A glutamate flanked by an arginine and a lysine sits near the end of a helix on the target, a MATH domain-containing protein from Pooideae grasses. The site runs from this charged patch into the following loop and takes in nearby strands and a second, acidic loop. The binder is an antibody Fv, numbered sequentially along each chain. All structures here are computer models, and every effect on binding is predicted from them rather than measured.

Target sequence: MTTSALLSALRGAGRRQITASTVAARQATGPHVLRVDGFTRVREKAANGTAVLSSPFGVGGHDWRIMCYPNGDTEKAEGHLSLFLMHENHAKTGDATAKFKISVLDQACKPYWCRSQEEHRFVNQGWGWDKFIKLEDLDREKHLKDDCLSVLCDVTIDLGLRTDDYTAEVAAAEQLKLASPPFDLHGFALSEAIWNKQAADVMN

Starting design: VH: EVQLVQSGAEVKKPGSSVKVSCKASGYTFTNFAMHWVRQAPGQSLEWIGYINPRSGYTDYNQKFKNRATLTVDNPTNTAYMELSSLRSEDTAFYYCVNKPGRSRYWGQGTLVTVSS VL: DIQLTQSPSTLSASVGDRVTITCRASESEVGGWFPIYTWFQQKPGKAPKLLMYAATDLQSGVPSRFSGSGSGTEFTLTISSLQPDDFATYYCQQSVGEILSFGQGTKVEVK

Backbone model:
């Protein structure tokens, strides 16, 4: 039973002004894709120990980046693609604990080669695999269509217990059948405030 | 132990060329880029360019692009920097620099003096 | 294309002083490459010596009185209590891909 269904039933029984709070364990999950176009040419320019970096992406109130070493991050990783998830805004947000999966995608945009990390505590650093996949195992006809490497990263953060309030404004927004905005649970208060303001404007 | 051993000092006349060598040991030569940097007496460090020994790819500081040529001889683990059309302003210590992992290794430097 | 500017160019200090050297990059966008900032110490007649890797990582064998901080386009090297061995010239250096840029140097002198 959803909180909206419970409130609807109670309001139907004569309690029109009833409100609710829901306490739930919450997680934030967000994907990001790094594409390296012209992968062969990037490898010609970059030696071992040189990385390319994705744009930042937000998950759970933290900023993250995918770090890619086309020719390995250290000498012992030579001949391999190295891939890491990097936590960027540690000074503002403190440590982040996340689980994540990094995948190389094939020509049909399906994961071909994956590695997963259960919960890891990021202390202003990256984490991942120095030997993610051997470079000789990257088959251009299978995995690098048009010399383009595509890397998908899925990050999941435990937000702990959260209290979500159902007010008249939230209930009215649901009745107007507005598409629910994506909730960023770490930024829930900001996303919630924006949503509630938009719903209030519509009601008025 | 990583070592970069450079050729000895050179005295050159304006308009000539110089070729400085850098022999590497203690690591796999083709894995890492070789950089060249110079420092004129009393001046700051100036990047000349780099070569990726595996691919042969080079790139140069625009100031040197028409005068500097970087090459390698992979079988002997040796990098070369050639600077042509020398002027008195090219009098400097020339260094090779390697970037294995989190380390930076410098050659001992080669003094090139350009005088008439 | 990226210019690094160090401040100050020359610094007079006494043993025991706290010394701070700042490095500013002219551009924050680096074309998809991961920028790496390093600090070097150079004494007369010697090749530069690595002090700090990746802005904050103290190199093995470097005294703990050296520390680094910063992000984006501004980075600092701090010596918490200057020692006689620390009178030298300090350079910041940026790696963007395989392109190197150097600051003009900061000479730390006896006051």
């Amino acid at each position: 039973m959803t909180t909206s269904a419970l409130l609807s039933a109670l309001r139907g029984a004569g309690r029109r002004q009833i409100t609710a709070s829901t306490v739930a364990a919450r997680q934030a999950t967000g994907p990001h894709v790094l594409r390296v176009d012209g992968f062969t040419r990037v490898r010609e320019k970059a030696a071992n120990g040189t990385a390319v970096l994705s744009s930042p992406f937000g998950v759970g109130g933290h900023d993250w980046r995918i770090m890619c070493y086309p020719n390995g991050d250290t000498e012992k990783a030579e001949g391999h693609l190295s891939l890491f998830l990097m936590h960027e805004n540690h000074a503002k947000t403190g440590d982040a604990t996340a689980k994540f999966k990094i995948s190389v995608l094939d020509q049909a945009c399906k994961p071909y080669w994956c590695r997963s990390q259960e919960e890891h505590r990021f202390v202003n650093q990256g984490w991942g695999w120095d030997k993610f996949i051997k470079l000789e195992d990257l088959d251009r006809e299978k995995h690098l269509k048009d010399d383009c490497l595509s890397v998908l990263c899925d990050v999941t953060i435990d937000l702990g217990l959260r209290t979500d309030d159902y007010t008249a404004e939230v209930a009215a927004a649901e009745q107007l059948k507005l598409a629910s905005p994506p909730f960023d649970l770490h930024g829930f208060a900001l996303s919630e405030a924006i949503w509630n303001k938009q719903a209030a404007d519509v009601m008025n | 132990e990583v070592q970069l051993v450079q050729s000895g000092a050179e005295v050159k006349k304006p308009g000539s060329s110089v070729k400085v060598s850098c022999k590497a040991s203690g690591y796999t030569f083709t894995n890492f880029a070789m950089h060249w940097v110079r420092q004129a007496p009393g001046q700051s460090l100036e990047w000349i360019g780099y070569i990726n020994p595996r691919s042969g790819y080079t790139d140069y500081n625009q100031k040197f692009k028409n005068r500097a040529t970087l090459t390698v001889d992979n079988p002997t683990n040796t990098a070369y920097m050639e600077l042509s059309s020398l002027r008195s302003e090219d009098t400097a210590f020339y260094y090779c620099v390697n970037k294995p992992g989190r380390s930076r290794y410098w050659g001992q430097g080669t003094l090139v003096t350009v005088s008439s | 294309d990226i210019q690094l500017t160090q401040s100050p160019s020359t610094l007079s200090a006494s043993v025991g002083d706290r010394v701070t050297i700042t490095c500013r990059a002219s551009e924050s966008e680096v074309g998809g490459w991961f920028p790496i900032y390093t600090w070097f110490q150079q004494k007369p007649g010697k090749a530069p010596k690595l002090l700090m890797y990746a802005a904050t990582d103290l190199q093995s064998g470097v005294p703990s009185r050296f520390s680094g901080s910063g992000s984006g386009t501004e980075f600092t090297l701090t010596i918490s209590s200057l020692q006689p061995d620390d009178f030298a010239t300090y350079y910041c250096q940026q790696s963007v891909g395989e392109i190197l840029s150097f600051g003009q140097g900061t000479k730390v002198e006896v006051k």

At the outset, CDR-H2 lies against target E44 and K45 and reaches target E78, while CDR-H1 meets target N48, E75 and E78. The light chain follows the target from A46 to L53. Each variant is compared with the working design, the best one found up to that point.

## Light-chain F34S

The light-chain mutation F34S, in CDR-L1, is expected to help. The phenylalanine makes a backbone-to-backbone hydrogen bond with target A51 and rests against target A51, L53, M67 and M86. Serine keeps the bond and the contacts with A51 and L53 but reaches neither methionine. Lost hydrophobic contact does not explain a gain, though the ring may be too bulky to sit comfortably here. S34 enters the working design.

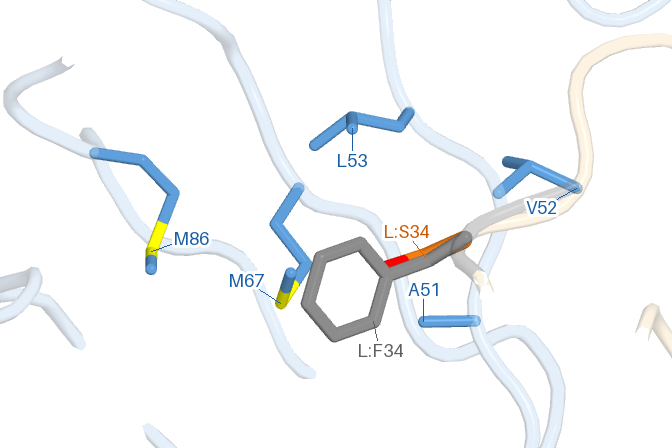
Light-chain F34S beside target A51, V52, L53, M67 and M86, with the old side chain in gray, the new one in orange and target residues in blue. Each close-up shows one of several predicted models, with close polar atoms joined by dashes; a bond that most other predictions lack is treated as absent in the text.

## Heavy-chain N31I

In CDR-H1, heavy-chain N31I is also expected to help. The asparagine hydrogen-bonds to target E75 and touches target E78, while its backbone bonds to that of target N48. Isoleucine retains the backbone bond and lies against all three residues. Its own hydrogen bond to E75 is gone, as is one from the backbone of heavy-chain T28. Exposed hydrogen bonds compete with water, so a closer fit may be worth more here. The mutation is carried forward.

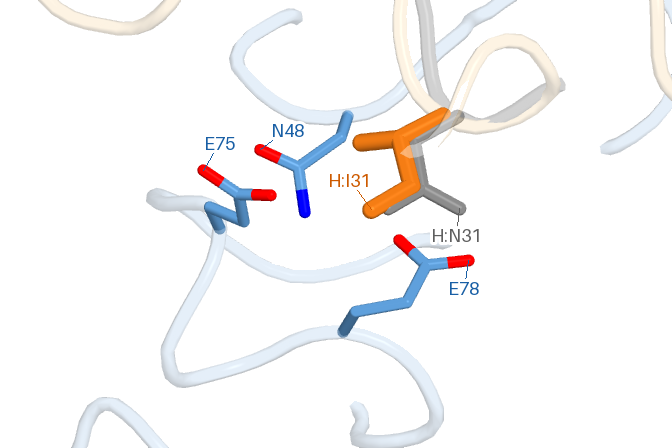
Heavy-chain N31I with target N48, E75 and E78.

## Light-chain W33L

Light-chain W33L is expected to hurt. The CDR-L1 tryptophan spreads across target A46, T50 and V52, whereas leucine finds no lasting contact. The binder shifts, and light-chain G32 and S34 lose their backbone bonds to target L53 and A51. New hydrogen bonds to target R65, Y69 and E75 evidently do not compensate. The broad indole ring probably holds this loop in register, and W33 stays.

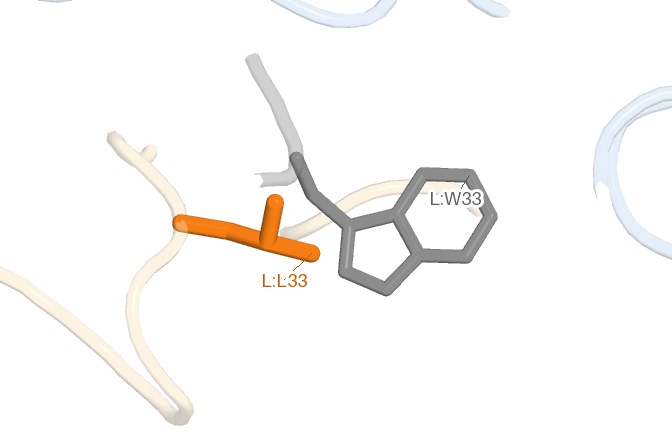
Light-chain W33L, with the earlier binder overlaid on the new pose and no target residues drawn.

## Heavy-chain I31T

With heavy-chain I31T, little change is expected. Threonine preserves the backbone bond to target N48 and the contacts with target N48 and E78, giving up only the contact with target E75. Both side chains branch at the beta carbon, which suggests that compact shape matters more than hydrophobicity. The working design keeps I31.

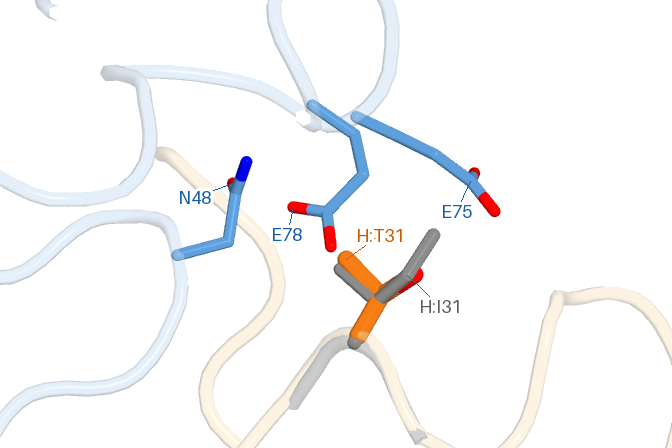
Heavy-chain I31T with target N48, E75 and E78.

## Heavy-chain G101L

Heavy-chain G101L, in CDR-H3, is expected to help. Glycine has no stable contact with the target, but leucine reaches target Y69 and D73. Heavy-chain K99 also gains a hydrogen bond to target T50, while heavy-chain F32 loses touch with target E75. An aliphatic side chain suits the tyrosine ring and probably fills unused space, and replacing glycine may also steady the loop. L101 joins the working design.

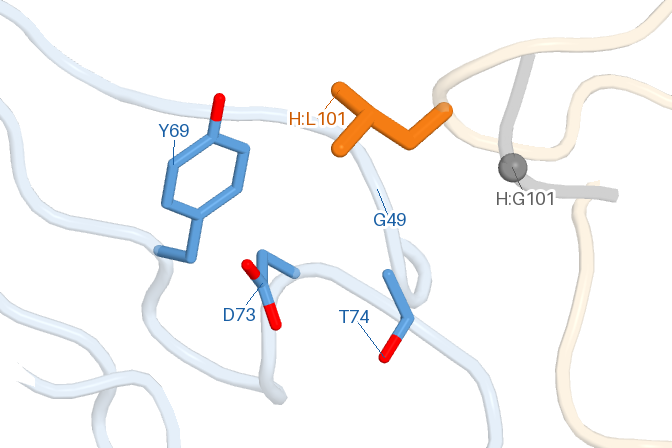
Heavy-chain G101L among target G49, Y69, D73 and T74.

## Heavy-chain Y57K

The CDR-H2 mutation heavy-chain Y57K is expected to hurt badly. The tyrosine lies against target K45, and the lysine touches both K45 and target E44. Although the glutamate offers an opposite charge, no salt bridge appears. A likely reading is that a ring makes a good surface for the hydrocarbon stem of K45, while a flexible lysine brings positive charge to a helix already rich in it. Y57 is retained.

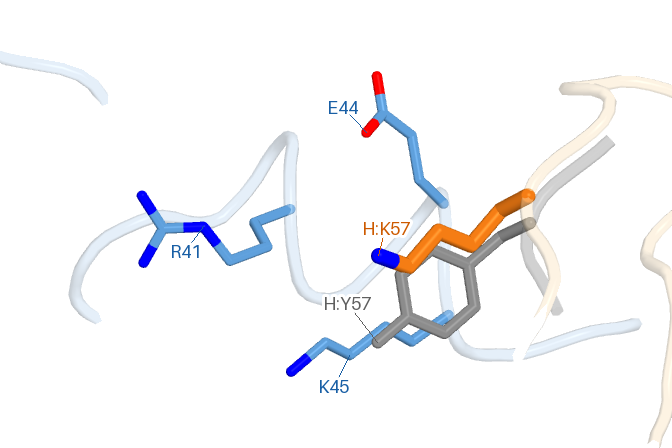
Heavy-chain Y57K next to target R41, E44 and K45.

## Heavy-chain I31Y

A tyrosine in CDR-H1, heavy-chain I31Y, is expected to hurt. It keeps the backbone bond to target N48 and still touches target E75 and E78, but no longer nestles against N48 as isoleucine does. Heavy-chain T28 and F32 pick up contacts with E75 without offsetting the change. Isoleucine and threonine both fit against N48, while asparagine and tyrosine do not, so that fit may be what this position rewards. I31 remains.

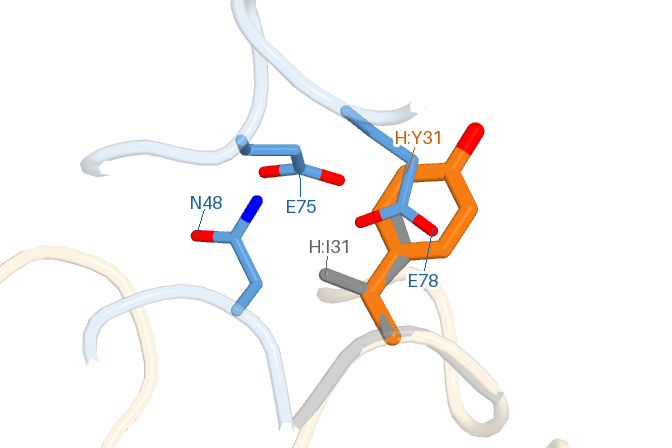
Heavy-chain I31Y with target N48, E75 and E78.

## Heavy-chain S55H

Heavy-chain S55H is expected to hurt considerably. The CDR-H2 serine touches target E44 and hydrogen-bonds to its backbone, and histidine keeps only the touch. Farther away, heavy-chain K99 loses its bond to target T50 and light-chain E98 no longer rests against that residue, although heavy-chain F32 regains target E75. Carbonyls at the end of a helix are ready hydrogen-bond acceptors, and a short hydroxyl can probably reach one where an imidazole cannot. The serine stays.

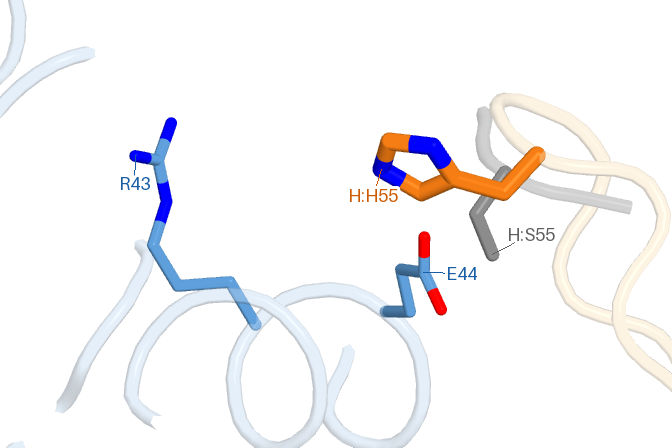
Heavy-chain S55H near target R43 and E44.

## Light-chain S34P

Light-chain S34P is expected to make little difference. Proline has no backbone NH to donate, and the serine's bond to target A51 disappears. The new residue sits against target V52 and L53, and light-chain W33 trades target V42 for A51. Heavy-chain Y57 and L101 add contacts with target E44 and G49, respectively. These gains may balance the lost bond, and the result fits a preference for small residues here. The working design keeps S34.

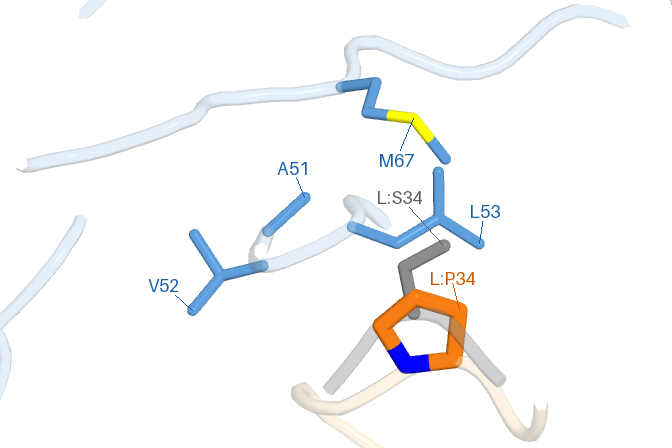
Light-chain S34P beside target A51, V52, L53 and M67.

## Heavy-chain R54Y

Heavy-chain R54Y is expected to hurt severely. The CDR-H2 arginine forms a salt bridge with target E78, whereas tyrosine has no persistent partner on the target. A hydrogen bond from heavy-chain T28 to target E75 and a contact between heavy-chain L101 and target T74 do not make up for it. The acidic loop appears to call for a long, positively charged side chain, and R54 is kept.

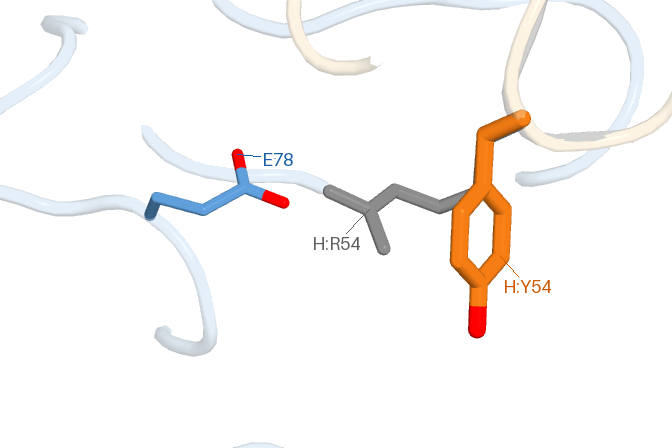
Heavy-chain R54Y with target E78.

## Light-chain D57T

In CDR-L2, light-chain D57T is expected to be roughly neutral. The aspartate only grazes target Q125, and threonine makes no regular contact at all. Heavy-chain Y57 gains a contact with target E44, to no evident effect. As suits a position on the rim of the interface, little seems to be at stake, and the mutation is not adopted.

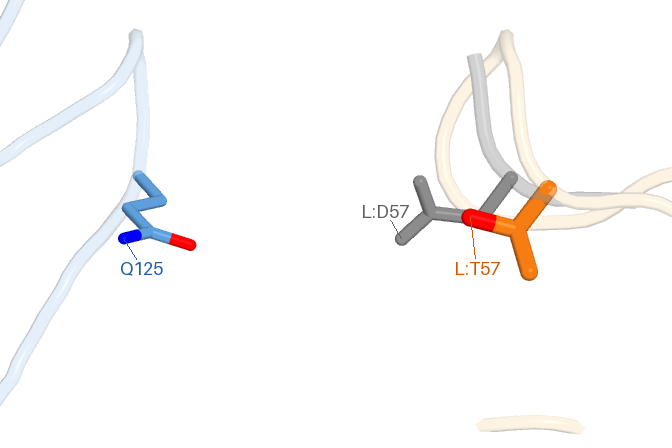
Light-chain D57T with target Q125.

## Light-chain D57N

Light-chain D57N is likewise expected to leave binding much as it is. Asparagine keeps the shape of aspartate without its charge, and the faint contact with target Q125 lapses. Together with the threonine variant, this suggests that the negative charge contributes little. Light-chain D57 stays in place.

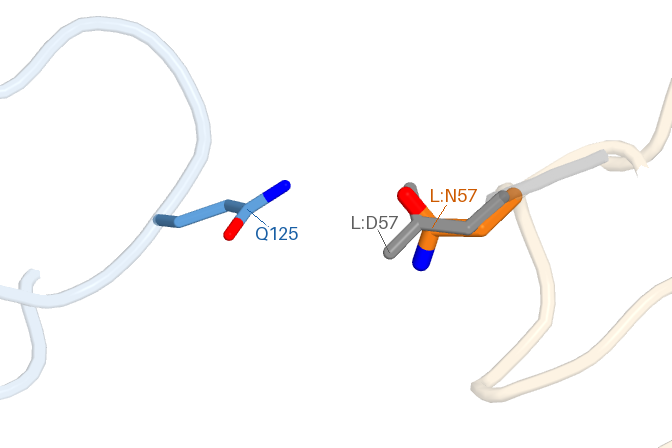
Light-chain D57N with target Q125.

## Heavy-chain N52Y

Back in CDR-H2, heavy-chain N52Y is expected to hurt a great deal. The asparagine hydrogen-bonds to the backbone of target E44, and tyrosine replaces that bond with packing against target E44 and A47. Heavy-chain R54 now lies close to the like charge of target R43, heavy-chain K99 loses its bond to target T50, and light-chain W33 loses target V42. Heavy-chain T28 and F32 gain contacts with target E75, but the ring seems to disturb a closely fitted polar junction. N52 is retained.

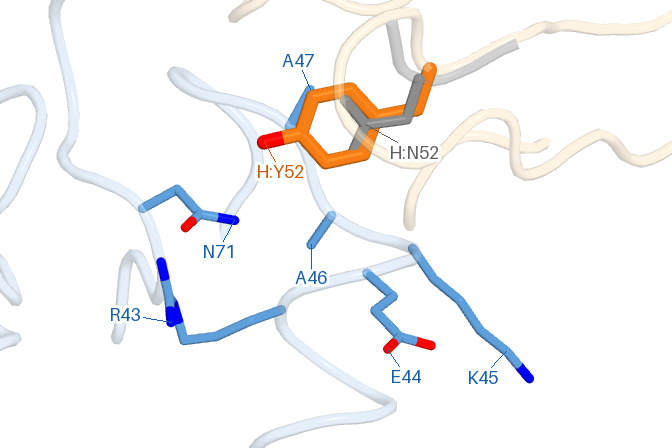
Heavy-chain N52Y with target R43, E44, K45, A46, A47 and N71.

## Light-chain G32L

No appreciable change is expected from light-chain G32L. The CDR-L1 glycine bonds backbone to backbone with target L53, and leucine preserves that bond while adding a contact with target V52. The position has room for a side chain, but its contribution seems to come from the main chain. The working design keeps G32.

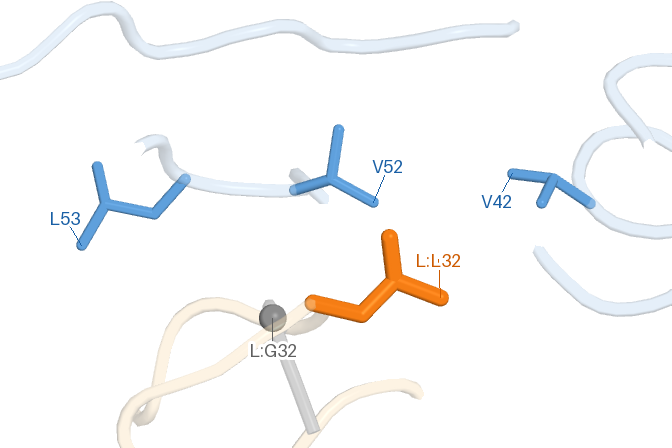
Light-chain G32L near target V42, V52 and L53.

## Heavy-chain Y57W

Heavy-chain Y57W is expected neither to help nor to hurt. Tryptophan keeps the tyrosine's contact with target K45 and extends to target R41 and E44. Since the two rings fare alike and lysine fares much worse, an aromatic face against K45 appears to be what counts, with no return on extra area. Y57 remains.

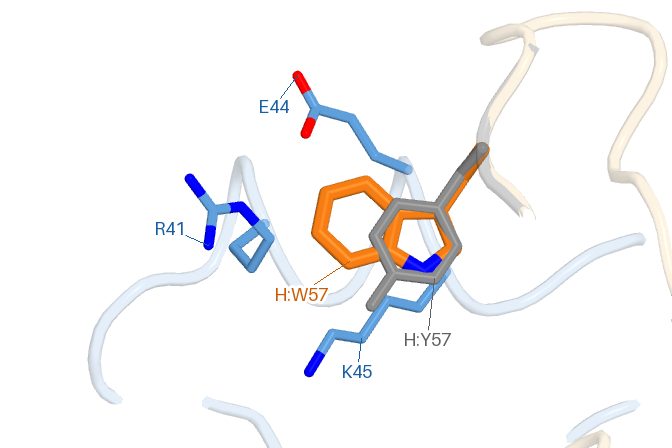
Heavy-chain Y57W next to target R41, E44 and K45.

## What the target asks of a binder

The best design carries light-chain F34S with heavy-chain N31I and G101L. It is predicted to bind far better than the starting design, and its interface is modelled with confidence.

Final design: VH: EVQLVQSGAEVKKPGSSVKVSCKASGYTFTIFAMHWVRQAPGQSLEWIGYINPRSGYTDYNQKFKNRATLTVDNPTNTAYMELSSLRSEDTAFYYCVNKPLRSRYWGQGTLVTVSS VL: DIQLTQSPSTLSASVGDRVTITCRASESEVGGWSPIYTWFQQKPGKAPKLLMYAATDLQSGVPSRFSGSGSGTEFTLTISSLQPDDFATYYCQQSVGEILSFGQGTKVEVK

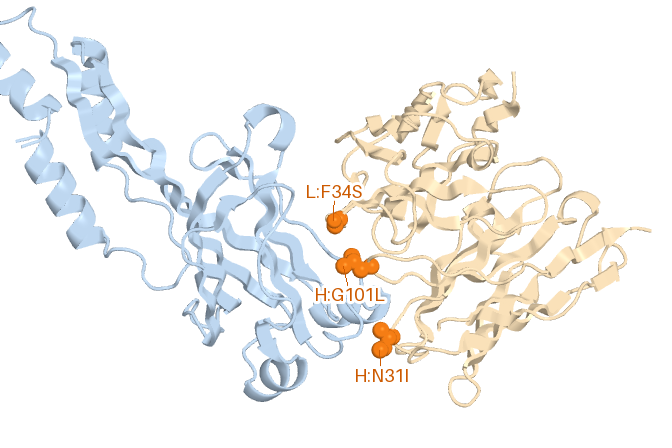
The whole final complex, with the target in pale blue, the binder in pale orange and the side chains that differ from the start as orange spheres.

The predictions favor a precisely fitted CDR-H2: small hydrogen-bonding side chains at heavy-chain N52 and S55 for the backbone of target E44, an arginine at heavy-chain 54 for target E78, and an aromatic ring at heavy-chain 57 for target K45. They also favor a compact, beta-branched residue at heavy-chain 31 against target N48, and leucine over glycine at heavy-chain 101 beside target Y69 and D73.

On the light chain, they favor the broad ring of W33 over target A46, T50 and V52, with a small residue at position 34. Light-chain positions 32 and 57 tolerate the mutations tried. The final model also has hydrogen bonds from heavy-chain Y50 to target K45 and from light-chain E98 to target A47 and T50, plus a salt bridge between light-chain E29 and target R65, though no variant mutates these binder residues.

The predictions argue against rings at heavy-chain 31, 52, 54 and 55 or light-chain 34, against lysine at heavy-chain 57, and against shrinking light-chain W33. On this target, added contact is no substitute for a well-placed backbone hydrogen bond at the helix or the salt bridge to the acidic loop.